How can one small protein complement a surface that mixes exposed backbone, small nonpolar side chains, and arginines lying close to acidic residues? That is the problem posed by this site on an acyl-CoA thioesterase from the Terrabacteria group. The binder is a nanobody of 121 residues.

The target sequence is: MQNELLAAFPVIYEQDVAWGDMDAFQHVNNAVYLRYFESARIRYFEQTPMFDIMKAEGVGPIVHSHRIRYRFPLTYPDRIRTGVRVAGVGRDRILVAYRLISLEHGVVAAEGDTTIVFLDYRAGRKAPVPEPVLRAFDRIEGWSPDARPPLP

The starting nanobody is: QVQLQESGGGVVGPGGSLRLACAFSGRTFSNYRVAWFRQTPGEERDFVAAINLNGGGTSYGDFVEGRFTITRDNAKNTVNLQMNFLKPEDTADYYCAAYDLSNPLNTRDYWGQGTQVTVSS

Computed backbone of the complex, before any changes:
């Protein structure tokens, strides 16, 4: 079920906050939010041929950088949903964007993005985003190929 | 500035049909994901349907059960919700929302003022 807070996101991943996600300040540790984002990103990528292409051709993603804005401290117990979308496409990289919500509190807990660079791991250099992956983004995001968002 | 205006609401008998429209103005419509929600007094809004940029993927709330169809016309800056086989449980205020996806750290949403659908038994 799409929540009004996540209606802009084509892929949504739901999970529980684990007791052990909290630190000594009794809120989910700031670094754990990146693991929540990662789990949602993997669910997105699993709907593309990304991992098959990595296995067959040695071209695949690597994280360049993250940005995150914390809006609400998560605590156990809670259920959370992370919406994920592709926010920008460049020649050899993409920007993945997230919105994380607390179901217990009904609020946005965090927003962020990840820059993913594509590498040819066999050649040791950057590679273009594979065309089959771009087509999957078009399908998931509902873009035409000429309407893919540029990098910010 | 972005503005949304719903229309097409009204009163219909059970099993009837209505076609809601959401008119979008103020910015390039094709760059927005658009969704319909509904709300009864004192309740949270329920997701009804969404349509991605340029008419791509669509999604529907579970209660729709194939009865509603969302479409968009980027030339006319409108999104339509065709509602068939209406039930008394579909009685609600229906809102359209548009989502600006340009800033990953601050997704912005815009809402219309709603249109009432009443399915009388």
């Amino acid at each position: 079920m799409q929540n009004e807070l996540l209606a802009a996101f084509p892929v949504i991943y739901e999970q529980d906050v684990a007791w052990g996600d909290m630190d000594a300040f009794q809120h989910v540790n700031n670094a754990v939010y990146l693991r929540y984002f990662e789990s949602a990103r993997i669910r997105y990528f699993e709907q593309t041929p990304m991992f098959d292409i990595m296995k067959a051709e040695g071209v695949g993603p690597i994280v360049h950088s993250h940005r995150i804005r914390y809006r609400f401290p998560l605590t156990y117990p809670d259920r959370i949903r992370t919406g994920v979308r592709v926010a920008g496409v460049g020649r050899d990289r993409i920007l993945v964007a997230y919105r994380l919500i607390s179901l217990e509190h009904g609020v946005v807990a965090a927003e962020g993005d990840t820059t993913i660079v594509f590498l040819d791991y066999r050649a040791g250099r950057k590679a273009p985003v594979p065309e089959p992956v771009l087509r999957a983004f078009d399908r998931i995001e509902g873009w035409s190929p000429d309407a893919r968002p540029p990098l910010p | 500035q972005v503005q949304l205006q719903e229309s097409g609401g009204g009163v219909v008998g059970p099993g009837g049909s209505l076609r809601l429209a959401c008119a979008f103005s103020g910015r390039t419509f094709s760059n927005y994901r658009v969704a319909w929600f509904r709300q009864t007094p004192g309740e949270e809004r329920d997701f009804v349907a969404a349509i991605n940029l340029n008419g791509g993927g669509t999604s529907y709330g579970d209660f729709v059960e194939g009865r509603f169809t969302i479409t968009r016309d980027n030339a006319k800056n409108t999104v339509n919700l065709q509602m068939n086989f209406l039930k008394p449980e579909d009685t609600a205020d229906y809102y359209c929302a548009a989502y600006d996806l340009s800033n990953p750290l601050n997704t912005r949403d815009y809402w219309g003022q709603g249109t009432q659908v009443t399915v009388s038994s």

Numbering runs sequentially along each chain, without an antibody scheme. Every structure and binding outcome here is computed, not measured. Each variant edits the parent, meaning the best nanobody so far.

The first variant combines Phe29Ser, Leu101Ile and Arg108Lys. Only Leu101, in the CDR3 loop, has a steady contact, lying against target Arg85 and hydrogen-bonding to it through its own backbone. What consequence do these edits have for predicted binding?

It becomes weaker, and the parent stays. No reliable bound structure emerges, so contacts cannot show which edit is responsible.

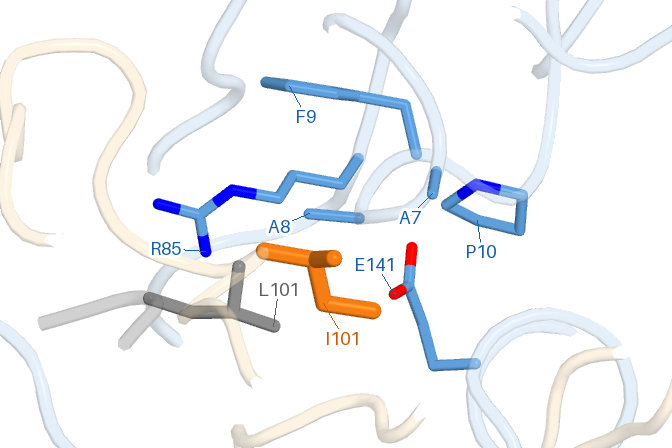
Leu101Ile is overlaid on the parent's pose near target Ala8, Phe9 and Arg85, with the old side chain gray, the new one orange and target residues blue. Throughout, dashed lines are the polar contacts of just the one model drawn; the text goes by what most predictions agree on, which may be fewer bonds.

Now the leucine beside target Arg85 changes alone. Briefly: Leu101Ile and predicted binding?

The edit greatly impairs it, leaving the nanobody's placement uncertain. Isoleucine is the same size as leucine but branches at the beta carbon, which may crowd the backbone that bonds to Arg85.

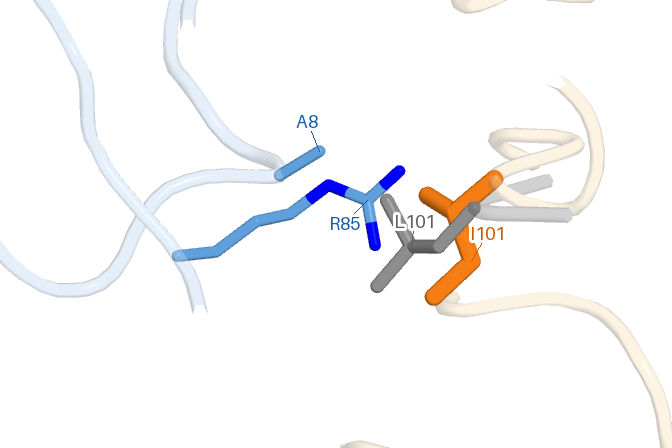
Leu101Ile is shown with target Ala8 and Arg85.

Leu101Val alters the same Arg85 contact, while Thr107Trp replaces a CDR3 residue whose backbone hydrogen-bonds to target Arg99 and Glu111. Is this variant predicted to outperform the parent at binding?

No, it underperforms badly and finds no convincing fit. Valine's early branching or tryptophan's bulk could disturb the loop, but their effects cannot be separated.

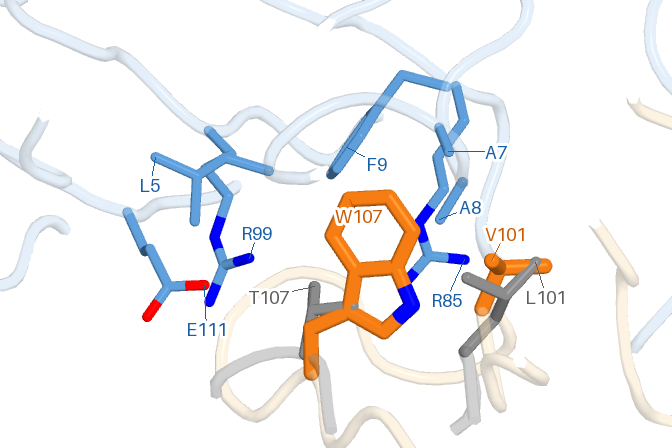
Thr107Trp and Leu101Val are overlaid on the parent's pose near target Phe9, Arg85, Arg99 and Glu111.

Tyr99 in CDR3 hydrogen-bonds to the backbone of target Glu4 and rests against Ala7 and Ala8. Does Tyr99Leu raise, lower or preserve predicted binding?

It lowers it sharply, with no dependable model of the complex. Leucine lacks the hydroxyl, and this parent may rely on that bond to hold the target's N-terminal segment.

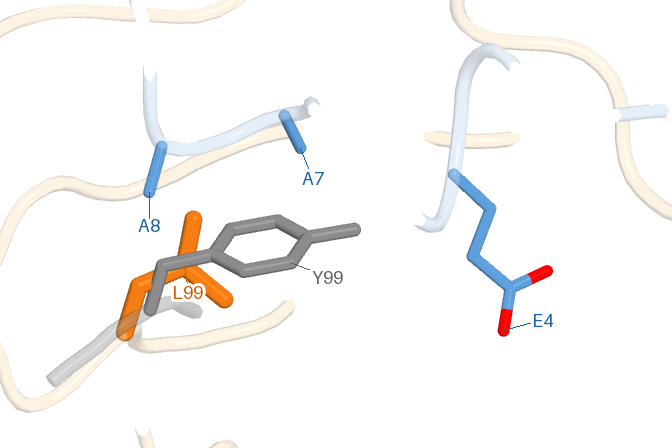
Tyr99Leu appears beside target Glu4, Ala7 and Ala8.

Arg33 in CDR1 bonds to the backbone of target Ala7 and contacts Ala8. Asn52 in CDR2 bonds to the backbone of target Glu141 and contacts Gly142, while Asn106 in CDR3 grazes target Arg71 and Glu111. What is the expected effect of Arg33Met, Asn52Thr and Asn106Arg together?

They are expected to diminish binding greatly. Losing two hydrogen bonds is a plausible cause, though the model is too uncertain to confirm it.

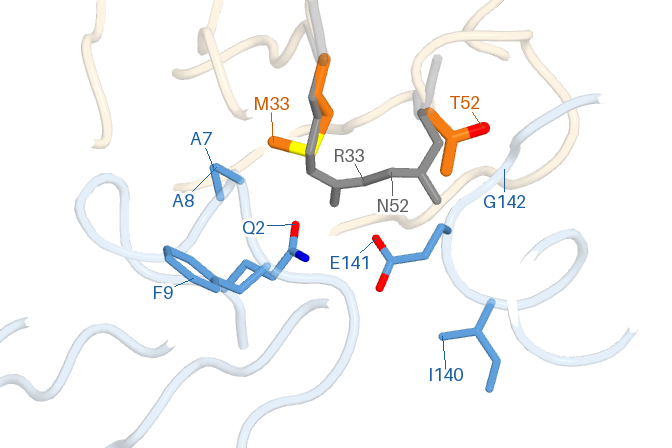
Arg33Met and Asn52Thr are overlaid on the parent's pose near target Ala7, Ala8, Glu141 and Gly142.

Gly57 in CDR2 skims target Gly142. In CDR3, Asn103 has no steady partner, whereas Leu105 lies against target Arg67 and Gly112 and bonds through its backbone to Arg71. What consequence do Gly57Ser, Asn103Asp and Leu105Phe have for binding?

Predicted binding becomes weaker, and the new contacts are unresolved. The rigid ring may fit poorly in leucine's place, but either other edit could contribute.

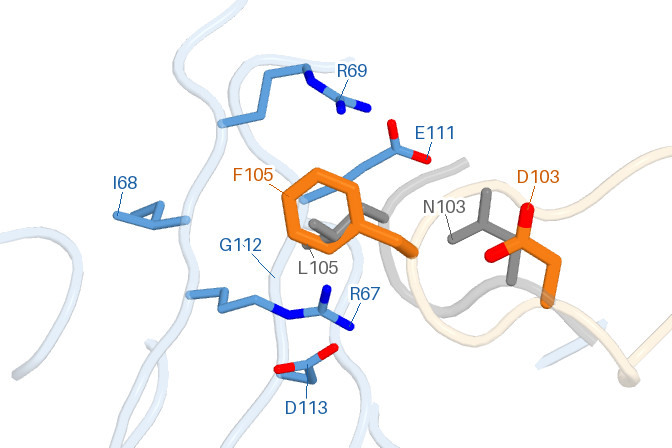
Leu105Phe and Asn103Asp are shown with target Arg67, Arg69, Gly112 and Asp113.

Neither Leu53 in CDR2 nor Asn103 in CDR3 steadily touches the target, while Leu101 holds target Arg85. Briefly: Leu53Phe, Leu101Pro and Asn103Thr, and predicted binding?

They severely impair it, and no trustworthy complex results. Proline restricts the backbone and removes its amide hydrogen, making it a reasonable but unproven suspect.

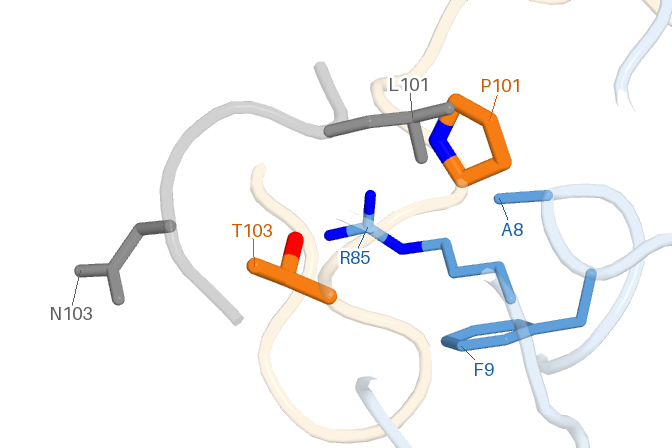
Leu101Pro and Asn103Thr are overlaid on the parent's pose near target Ala8, Phe9 and Arg85.

Pro104 in CDR3 sits against Ala97 and Asp113 on the target's strands. Does the Pro104Ser variant outperform the parent in predicted binding?

Yes, it outperforms and becomes the parent. Ser104 stays against Asp113 and now hydrogen-bonds to it. The gain probably comes from offering the carboxylate a donor, which proline cannot do.

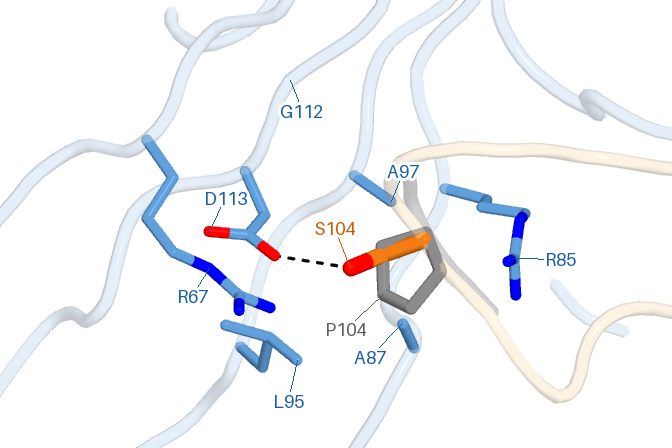
Pro104Ser is shown among target Leu95, Ala97, Gly112 and Asp113.

Asp109 in CDR3 makes no lasting contact with the target. Does Asp109Glu raise, lower or preserve computed binding?

It raises it, and the edit is carried forward. Glu109 forms a salt bridge with target Arg99, and binder Thr107 settles against the same arginine. One extra methylene apparently brings the charge within reach.

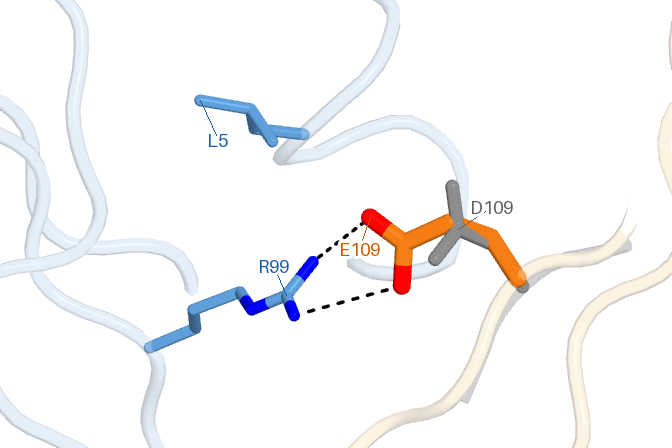
Asp109Glu appears with target Leu5 and Arg99.

Binder Leu105 lies against target Arg67 and Gly112, its backbone bonded to Arg71. What is the expected effect of Leu105Arg?

It is expected to diminish binding markedly, and no clear binding mode is found. A positive charge is probably unwelcome among these arginines, whereas leucine can lie along their hydrocarbon stems without repulsion.

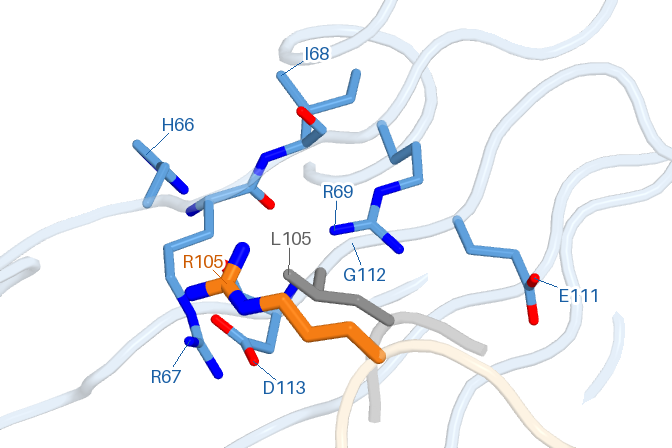
Leu105Arg is overlaid on the parent's pose near target Arg67, Arg69, Gly112 and Asp113.

Gly56 in CDR2 brushes target Gly142, binder Leu101 holds target Arg85, and binder Asn106 grazes target Arg71 and Glu111. What consequence do Gly56Ser, Leu101Thr and Asn106Phe have for modelled binding?

It becomes weaker. Thr101 keeps the backbone bond to Arg85 but loses the packing, and Ser56 and Phe106 make only glancing contact. CDR2 also rearranges, with Asn52 losing its bond to target Glu141. Either loss may matter, since no edit is isolated.

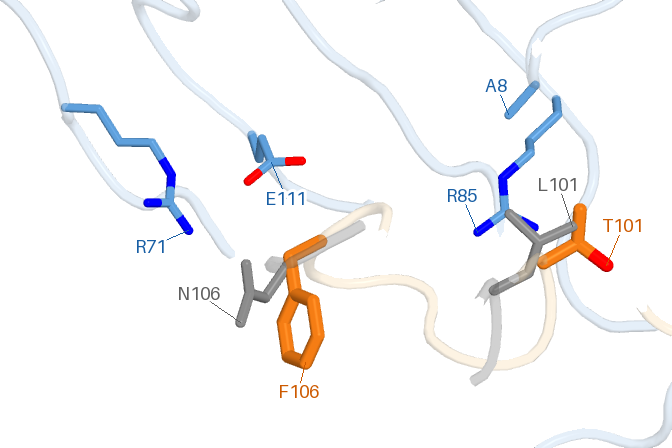
Leu101Thr and Asn106Phe are shown with target Ala8, Arg71, Arg85 and Glu111.

Binder Glu109 pairs with target Arg99. Briefly: Glu109Phe and predicted binding?

The edit strongly impairs it. Phe109 finds no steady partner, and target Ala7 exchanges contact with binder Phe37 for binder Arg33. The likely cost is a salt bridge surrendered with nothing at that position to replace it.

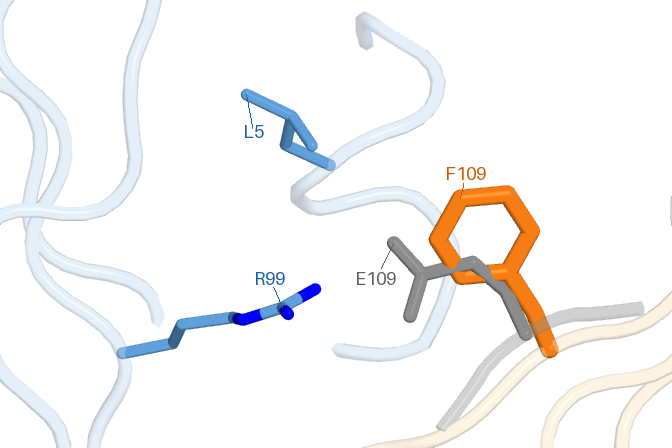
Glu109Phe appears with target Leu5 and Arg99.

Binder Asn52 bonds to the backbone of target Glu141, while binder Tyr99 bonds to that of target Glu4 and covers Ala7 and Ala8. Is a variant with Asn52Arg and Tyr99Leu predicted to outperform the parent?

Yes, it outperforms, and both edits are kept. Arg52 retains the backbone bond, adds a salt bridge to Glu141 and leans on target Trp143. Leu99 keeps only the alanine contacts. Elsewhere, binder Glu44 pairs with target Arg81 and binder Gly55 bonds to target Ser144, while binder Arg33 loosens its hold on the alanines. Because Tyr99Leu alone fares poorly in an earlier parent, Arg52 may be compensating, though the intervening edits could also help.

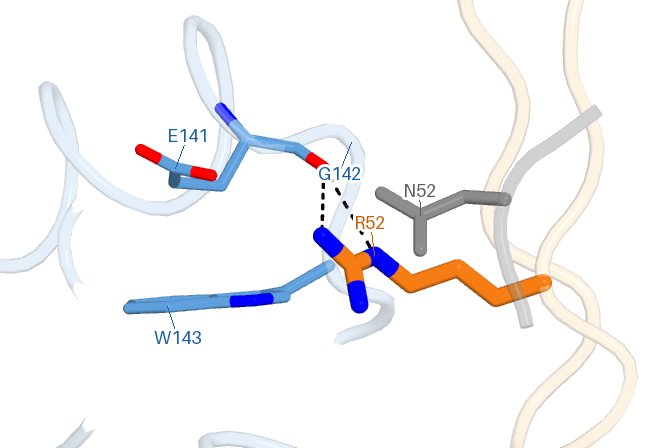
Asn52Arg is shown with target Glu141, Gly142 and Trp143.

Binder Leu99 now rests on target Ala7 and Ala8. Does Leu99Phe raise, lower or preserve predicted binding?

It lowers it. Phe99 touches the same alanines and CDR3 gains hydrogen bonds to target Arg71, but CDR2 loses its polar links to target Glu141 and Ser144. The larger ring may nudge the nanobody toward one edge of the site at the other's expense.

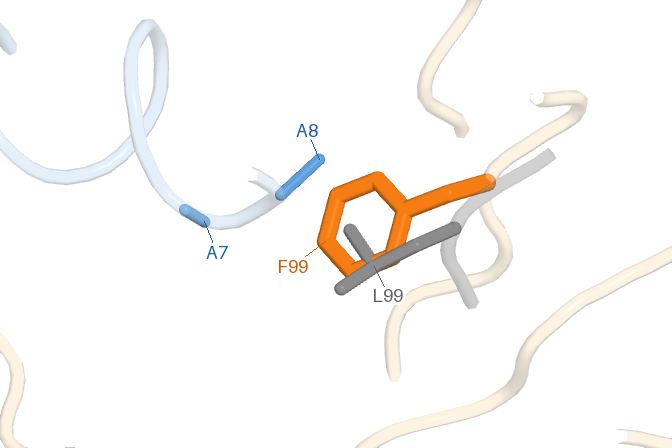
Leu99Phe appears beside target Ala7 and Ala8.

Binder Arg33 only skims target Ala8 and Glu141, and binder Leu101 still holds target Arg85. What is the expected effect of Arg33Met with Leu101Tyr?

The pair is expected to diminish binding greatly. Met33 meets target Ala7 and Ala8, and Tyr101 adds target Ala8 and Phe9 while keeping Arg85. However, the nanobody shifts, losing its salt bridge to target Arg81 and its bond to the Glu141 backbone. The added packing seemingly fails to repay that disruption.

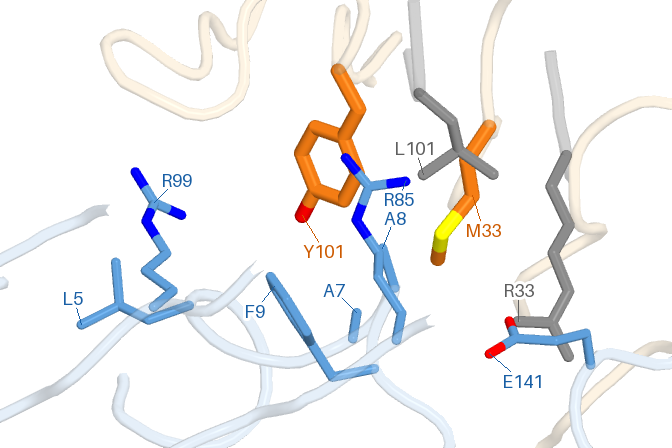
Leu101Tyr and Arg33Met are shown with target Ala7, Ala8, Phe9, Arg85 and Glu141.

Arg33Tyr alone replaces that CDR1 arginine, with its light touch on target Ala8 and Glu141. What consequence does it have for predicted binding?

Binding is predicted to become much weaker. Tyr33 bonds to the backbone of target Ala7 and contacts both alanines, yet the links to target Arg81 and Ser144 vanish, and binder Leu99 leaves Ala8. As in the previous variant, local gains may be outweighed by losses elsewhere.

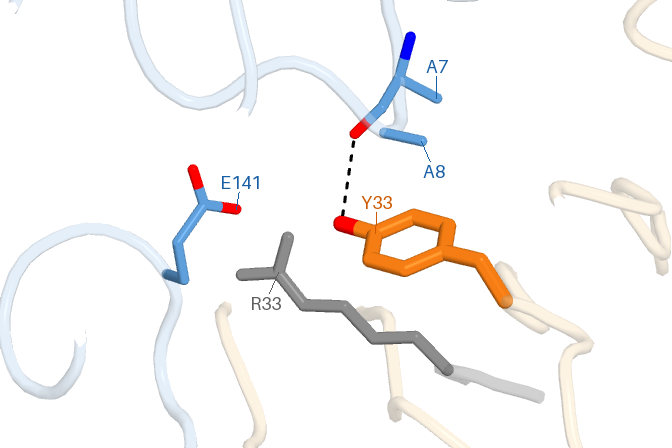
Arg33Tyr appears with target Ala7, Ala8 and Glu141.

Binder Arg52 engages target Glu141 and Trp143, binder Asn106 grazes target Arg71 and Glu111, and binder Glu109 pairs with target Arg99. Briefly: Arg52Asp, Asn106Asp and Glu109Ile, and predicted binding?

They improve it, and this variant becomes the parent. Asp52 hydrogen-bonds to the backbone of target Ser144, while binder Arg33 takes over the Glu141 backbone. Ile109 nestles against target Leu5, Ala7 and Ala8. These contacts may offset two lost salt bridges and the placement of Asp106 near the like charge of Glu111, but no single edit can be credited.

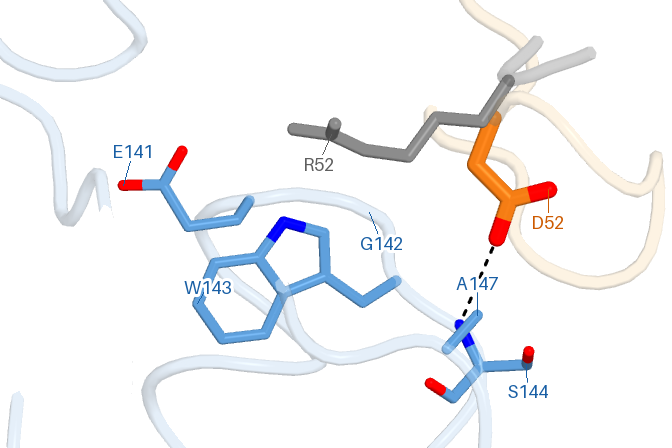
Arg52Asp is shown with target Glu141, Gly142, Trp143 and Ser144.

Binder Asp52 bonds to the backbone of target Ser144, and binder Asp106 sits near target Glu111. Is a variant with Asp52Val and Asp106Arg predicted to outperform the parent?

No, it underperforms by a wide margin. Val52 merely brushes target Gly142 and Trp143, and Arg106 skims target Arg71 and Glu111 without forming a salt bridge. The lost hydrogen bond, or a positive charge near Arg71, may outweigh any relief from repulsion.

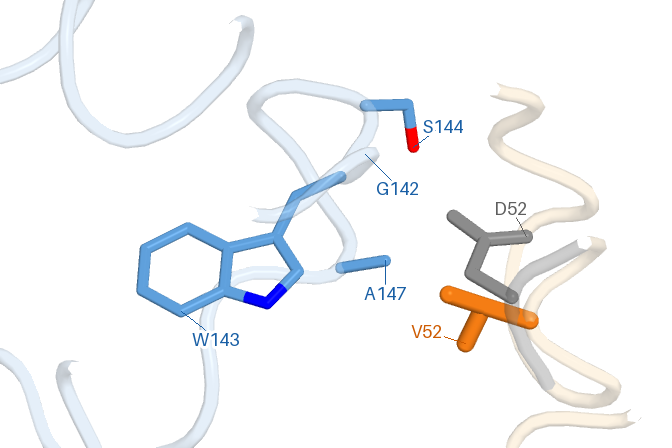
Asp52Val appears with target Gly142, Trp143, Ser144 and Ala147.

The best design therefore differs from the start by Asn52Asp, Tyr99Leu, Pro104Ser, Asn106Asp and Asp109Ile. Its predicted binding is far better, and its interface is modelled with confidence.

Its sequence is: QVQLQESGGGVVGPGGSLRLACAFSGRTFSNYRVAWFRQTPGEERDFVAAIDLNGGGTSYGDFVEGRFTITRDNAKNTVNLQMNFLKPEDTADYYCAALDLSNSLDTRIYWGQGTQVTVSS

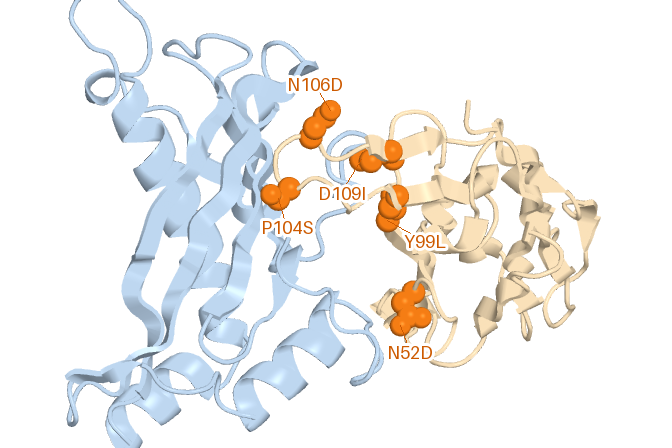
The final complex shows the target in pale blue and the binder in pale orange, with side chains that differ from the start as orange spheres.

Against this target, the predictions favor a CDR3 whose backbone bonds to target Arg85, Arg71, Arg99 and Glu111 through binder Leu101, Leu105 and Thr107. They favor a small hydrogen-bond donor at binder position 104, facing target Asp113. Position 109 does best with a side chain that reaches a partner, either glutamate for target Arg99 or, alongside other edits, isoleucine for the nonpolar N-terminal patch. Binder Leu99 suits that patch only in the later designs, and framework Phe37, Glu44, Arg45 and Trp111 help hold the same segment. For the target's stretch from Glu141 to Ser144, the favored arrangement keeps binder Arg33 and a hydrogen-bonding side chain at 52.

The predictions disfavor beta branching at binder position 101, arginine at 105, phenylalanine at 99 or 109, and methionine or tyrosine at 33. They also caution against extra local packing that comes at the expense of polar contacts across the site.